Designing a minibinder for a CesT family chaperone

The target is a CesT family type III secretion system chaperone from Lacisediminimonas.

Target sequence: MTHSEFRDLCRATCLALDLPDTEQLGEHGQIEVDGVSIGAYFDEETDIAIHCYVDLGEVDAASRQEIFAELLQFNLELGRMHGEALGFDADSGRAVLRSEIRNPDQCDGGQMAGLFRDYALFAREFRAGDNLESAGSADSGQAAMQGLLA

Starting binder: MSRREVLDRLKSKLMRAIVEFFRDSEGDSIILLLLMLILNRLVKKLAKKGDGVPPSEVREKIKRFFKRFKDDGPGSVTVEVFRIFIRIVEEEVE

Backbone model:
Amino acid sequence: MTHSEFRDLCRATCLALDLPDTEQLGEHGQIEVDGVSIGAYFDEETDIAIHCYVDLGEVDAASRQEIFAELLQFNLELGRMHGEALGFDADSGRAVLRSEIRNPDQCDGGQMAGLFRDYALFAREFRAGDNLESAGSADSGQAAMQGLLA
Amino acid sequence: MSRREVLDRLKSKLMRAIVEFFRDSEGDSIILLLLMLILNRLVKKLAKKGDGVPPSEVREKIKRFFKRFKDDGPGSVTVEVFRIFIRIVEEEVE
């Protein structure tokens, strides 16, 4: 996949997500889907997969032990299947899902948009905590993703 | 059977069903993550209650989740996973 092809895929993804700025993902490496910051990165010289980053939100200091155990449990199960990994950015205090699109040449904008909607759904449910219907706020998510993407 | 034993058995059976379903198919790992997350949150919420496990409350929370998931997300979760969850819940908490 070339850089130009990646930019075209990002535009098609934004179109499929019905976003007003179709160049946002390709130019800035980050968009918002249902209140969730999602980044995508591809360096044509070094990458064979598209690297995706999903902001899972702030982890309260009081909840960190429980949440970290949960992240470790999920990572154990994921290690048998795909290249997904869950992490914690200590500088921002936010949890992050890292994922990969391994066959980017076979991915179209509709497929990437569907994947991003699934990422956003997981992040919203993660932020809901003990309340399955809680609506989370996405304040500060952009700063954390900028740090990870830089 | 104690409340703790019922919840532990329910969690074990649901987790095994999720993992086995995605092992037997080329399932989406993000959907696996979502199901594991919801299971953890459901069991935690039920563990806070002082009485036995109320089957109708467990069933309604699972139904609400799958309804939202089908309405809001284009994920690959199938009717079969939903049916498996409801069957396990009905068997363990009836």

All structures and binding effects here are computer predictions, not measurements.

1. Owing to K11H, G27Y and R41K, the complex is predicted to strengthen. On the binder's second helix, R41 forms a salt bridge with target E70 and hydrogen bonds to the backbone of target F126 and G129. The shorter lysine pairs with target E125 instead and bonds to the backbone of E125, G129 and N131, whose carbonyls are natural partners for a positive charge. The pose shifts, and binder R68 loses its own bridge to E125. Binder Y27 only grazes target H82, and position 11 makes no lasting contact. The lysine is a plausible source of the gain, though it is not tested alone. This design becomes the running best.

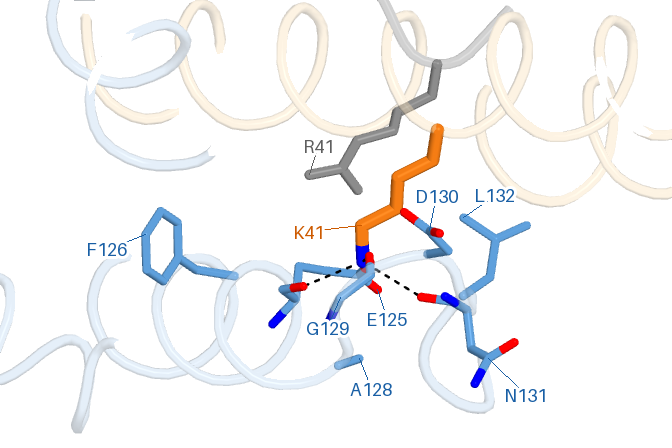
R41K beside target E125, G129 and N131, with the old side chain gray, the new one orange and target residues blue. Dashes in these pictures mark polar contacts in a single prediction; the text follows the consensus of the predictions, so the two can differ.

2. The interaction between the target and the L37F, E91Q variant is predicted to suffer. Binder L37, in the second helix, lies against target F74, F122, E125 and F126. Phenylalanine keeps these neighbors and reaches target E70 too, but the pose moves, suggesting that the ring is too bulky for a spot leucine already fills. Position 91 stays off the interface. Neither substitution is kept.

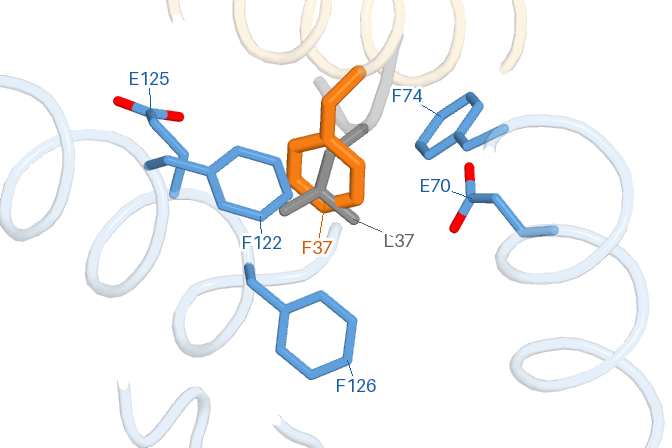
L37F among target E70, F74, F122, E125 and F126.

3. With Y27F and E90M, the binder is predicted to perform about like the running best. Removing the hydroxyl from binder loop residue 27 costs only a glancing touch with target H82, and position 90, in the fourth helix, has no steady partner either way. Little changes at the interface, and the running best stands.

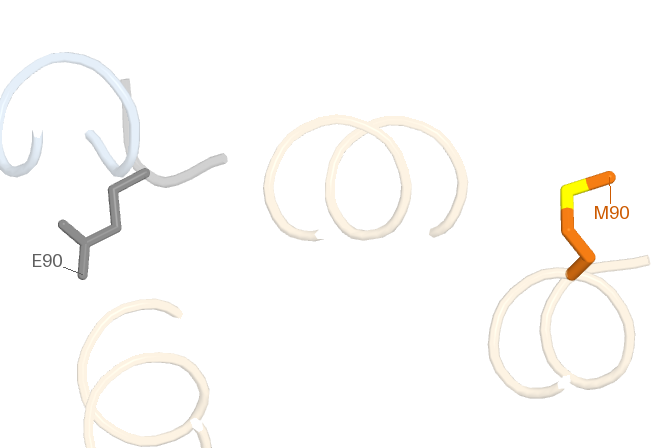
E90M, with the old binder laid onto the new pose and no target residue near enough to draw.

4. The predicted consequence of R23E and I30A is strengthened binding. In the starting design, R23 on the binder's first helix sits near the like charge of target R80, and in the running best it merely brushes target M81. Glutamate reverses the charge and forms a salt bridge with R80. Early in the second helix, alanine at 30 keeps isoleucine's contacts with target D118 and Y119 but gives up F122. The pose adjusts, bringing binder D28 against D118. Charge pairing is an appealing explanation, but the smaller side chain may also let the helix settle. Both substitutions carry forward.

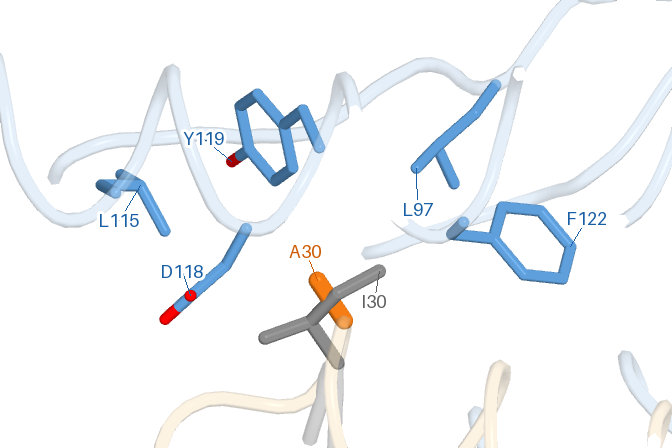
I30A near target D118, Y119 and F122.

5. For this binder, S29Q with V89L is expected to hinder binding. S29, at the start of the binder's second helix, hydrogen bonds to target E84. The longer glutamine lies against target H82 and E84 but loses that bond as the pose shifts, so a short polar side chain may fit better here. Position 89 makes no steady contact before or after. The design is set aside.

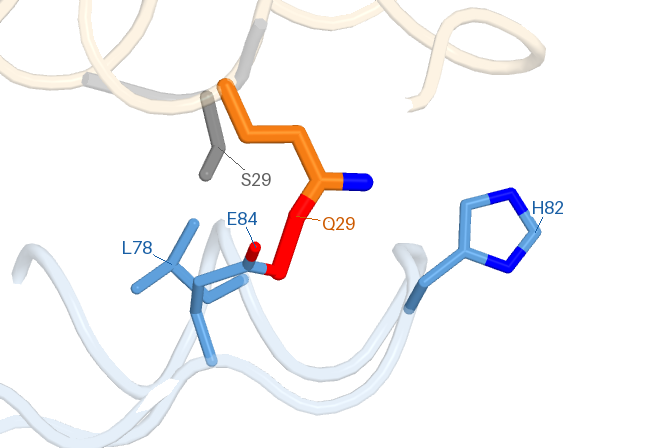
S29Q with target L78, H82 and E84.

6. With F22Y, K44A and K63L, predicted affinity is compromised. K44, on the binder's second helix, forms salt bridges with target E66 and D130, and alanine can offer that acidic pair nothing. Binder Y22 rests more fully on target M81 than phenylalanine does, while position 63 loses a faint touch with target L149. In the shifted pose, binder F65 gains target L132 and binder L32 leaves M81. The missing bridges are the likeliest cost, although the substitutions cannot be separated. None is kept.

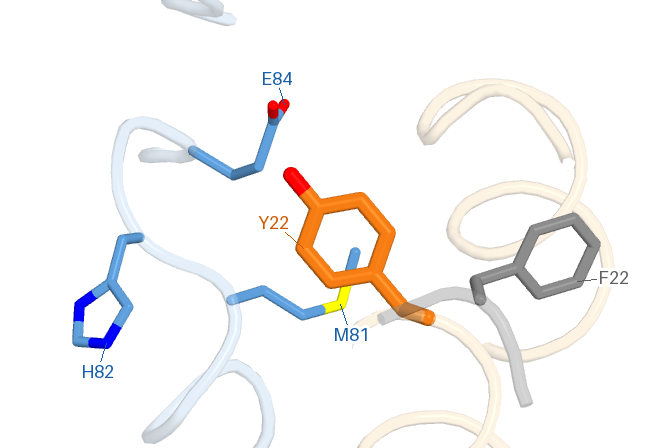
F22Y near target M81, H82 and E84, with the old binder laid onto the new pose.

7. Owing to L33F and G73P, the modelled complex strengthens. Binder L33, in the second helix, sits in a hydrophobic pocket of target F74, L78, L97 and F122. Phenylalanine retains them all and also reaches L86 on a target strand, so this pocket seems to have room for a ring. Binder P73 has no steady contact, though proline could stiffen its loop and share the credit. Elsewhere, binder M36 picks up target L78, binder K61 bonds to the backbone of target A150, and binder F65 meets target L132, which binder K41 leaves. This is the new running best.

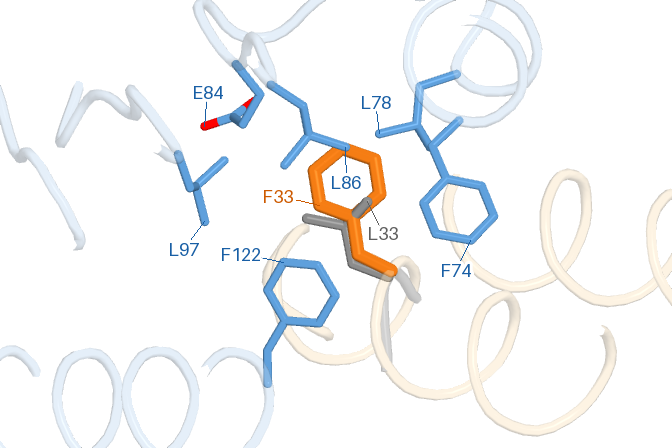
L33F among target F74, L78, L86, L97 and F122.

8. The interaction between the target and the V19Q, S29Q variant is predicted to suffer badly. V19, on the binder's first helix, rests on target E77, whereas glutamine hydrogen bonds to target R80. Binder position 29 trades its contact with target E84 for a graze of M81. The pose shifts, adding salt bridges from binder E26 to target R102 and binder R68 to target E125, while binder D28 leaves target L115 and D118. The new polar contacts apparently cannot make up for the original seating. Both substitutions are dropped.

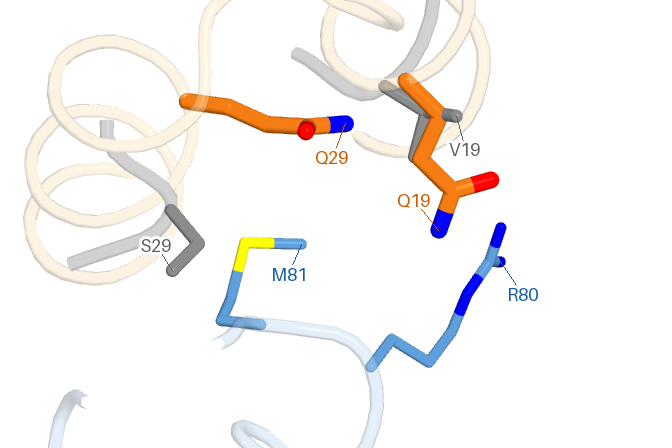
S29Q and V19Q with target R80 and M81, the old binder laid onto the new pose.

9. With K61L and R68K, both in the third helix, the binder is predicted to fall far short of the running best. K61 hydrogen bonds to the backbone of target L148 and A150, at the end of the chain, which a leucine side chain cannot do. R68 lies on target A144, while its replacement bridges to target E125. As the pose moves, binder M36 loses target L78, and binder I38 loses target E125 and L132. A weakened hold on the target's tail may be responsible. The running best is unchanged.

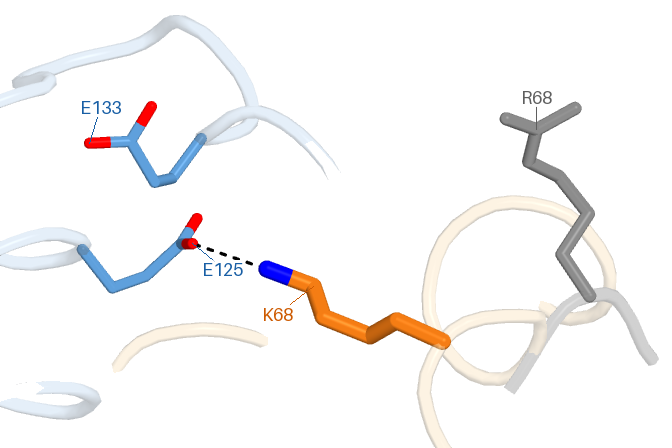
R68K near target E125 and E133, with the old binder laid onto the new pose.

10. The predicted consequence of M36L and P55M is greatly weakened binding. M36, on the binder's second helix, stretches across target F74, E77 and L78. The shorter, branched leucine holds none of them steadily, and position 55 has no lasting partner either way. In the altered pose, binder I38 gains target F122 and F126, but binder V19 leaves target E77 and binder D28 leaves target L115. Methionine's flexible reach may matter, though removing a proline could also affect the fold. Neither substitution is kept.

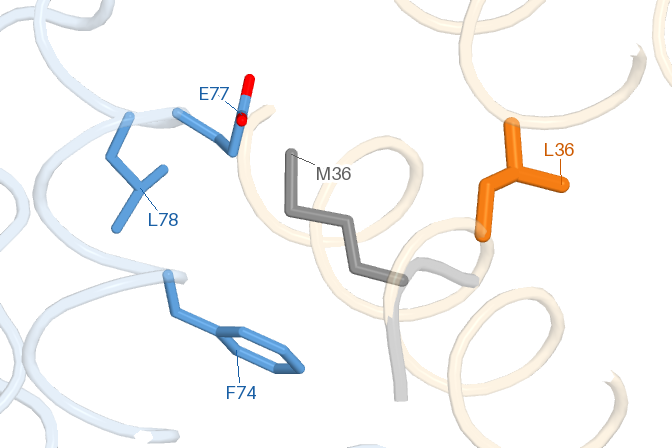
M36L beside target F74, E77 and L78.

11. For this binder, A47K with R68K is expected to hinder binding severely. Position 47, in the second helix, makes no steady contact as either residue. Lysine at 68 gives up arginine's contact with target A144 and only skims target N131. The pose shifts, binder K49 and K61 lose backbone bonds to target L149 and A150, and binder F69 leaves target L132. The grip on the target's tail again seems to loosen, and the design is discarded.

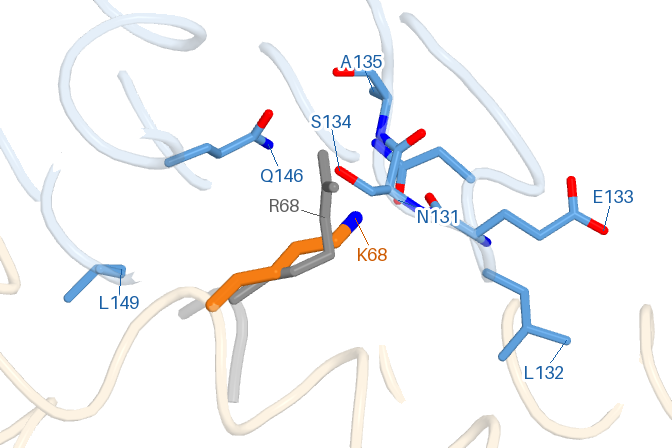
R68K near target N131, L132 and E133, with the old binder laid onto the new pose.

12. With F22L and K44S, predicted affinity is severely compromised. In the running best, binder F22 lies on target L78 and binder K44 bridges target E66 and D130. Leucine offers less hydrophobic surface, and serine has neither lysine's charge nor its reach. These are plausible costs, but the variant has no reliable pose from which to read new contacts. It is not carried forward.

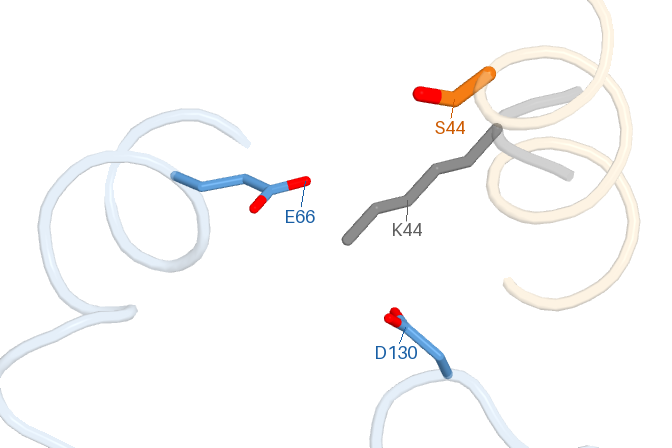
K44S with target E66 and D130, the variant laid onto the earlier design's pose.

13. Owing to L34I and R68K, the complex is predicted to weaken. L34, in the binder's second helix, touches target L121, F122 and E125. Isoleucine, branched closer to the backbone, loses E125, and binder M36 also slips off target L78. K68 retains target A144 this time, so the thinner packing along the second helix may contribute, though lysine remains a suspect. The running best stays.

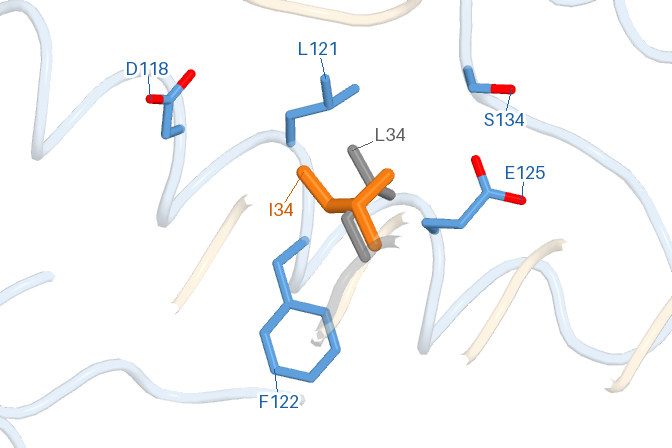
L34I near target L121, F122 and E125.

14. The interaction between the target and the M36L, F82L variant is predicted to suffer greatly. Binder L36 keeps target F74 and E77 here but again misses L78, and binder R68 loses target A144. Position 82, in the fourth helix, has no steady target contact. These modest changes hardly explain so large a drop, and the smaller residue at 82 may disturb the binder's own packing. Both substitutions are dropped.

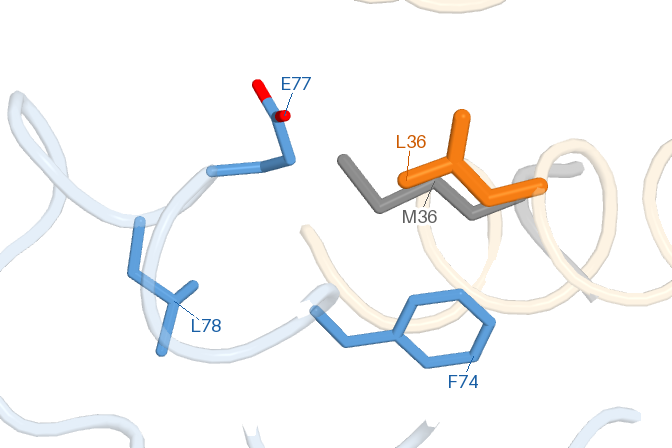
M36L with target F74, E77 and L78.

15. With K44Y and R68Q, the binder is predicted to do far worse than the running best. Both remove a positive charge. Tyrosine cannot reproduce binder K44's salt bridges to target E66 and D130, and glutamine is shorter than the arginine that reaches target A144. No dependable pose emerges, so these explanations rest on the old contacts alone. The design is not kept.

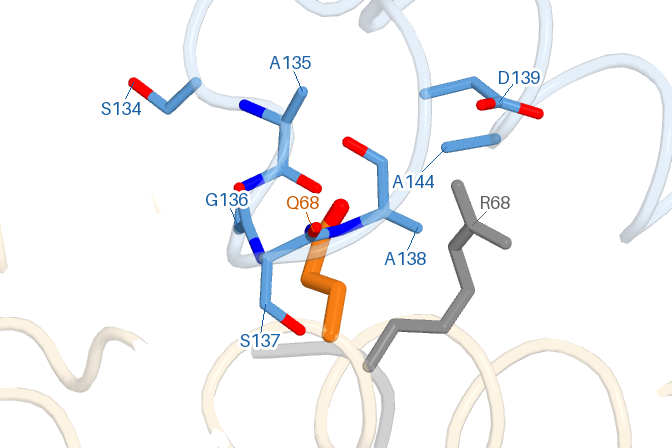
R68Q near target A144 and the loop from S134 to D139, the variant laid onto the earlier design's pose.

The best overall is design 7, which carries K11H, R23E, G27Y, I30A, L33F, R41K and G73P. It is predicted to bind far better than the starting binder, with a confidently modelled interface.

Final binder: MSRREVLDRLHSKLMRAIVEFFEDSEYDSAILFLLMLILNKLVKKLAKKGDGVPPSEVREKIKRFFKRFKDDPPGSVTVEVFRIFIRIVEEEVE

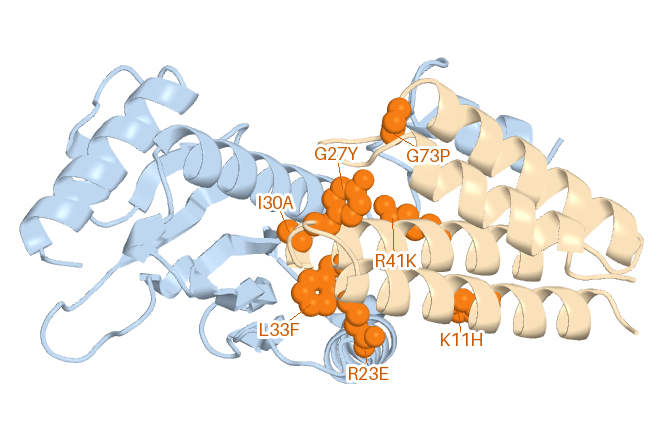
The final complex, with the target pale blue, the binder pale orange and side chains that differ from the start as orange spheres.

The predictions favor a binder whose second helix fits the hydrophobic surface around target F74, L78, L97, F122 and F126. That means an aromatic ring at binder position 33, flexible methionine at 36, and leucines at 34 and 37, with small residues at 29 and 30. Beside this core, they favor binder K41 against target E125 and the following loop, and binder K44 between target E66 and D130. Binder K49, K61, F65, R68 and F69 hold the target's C-terminal stretch. Glutamate at binder 23 arrives with a predicted gain, although its bridge to target R80 is not among the final contacts.

The predictions disfavor a ring at binder 37, leucine at 36, isoleucine at 34, glutamine at 29, and removal of the lysine at 44 or 61. Every design replacing binder R68 also fares worse, even with lysine. Since all substitutions come in groups, these preferences are inferences, best supported where different combinations give the same result.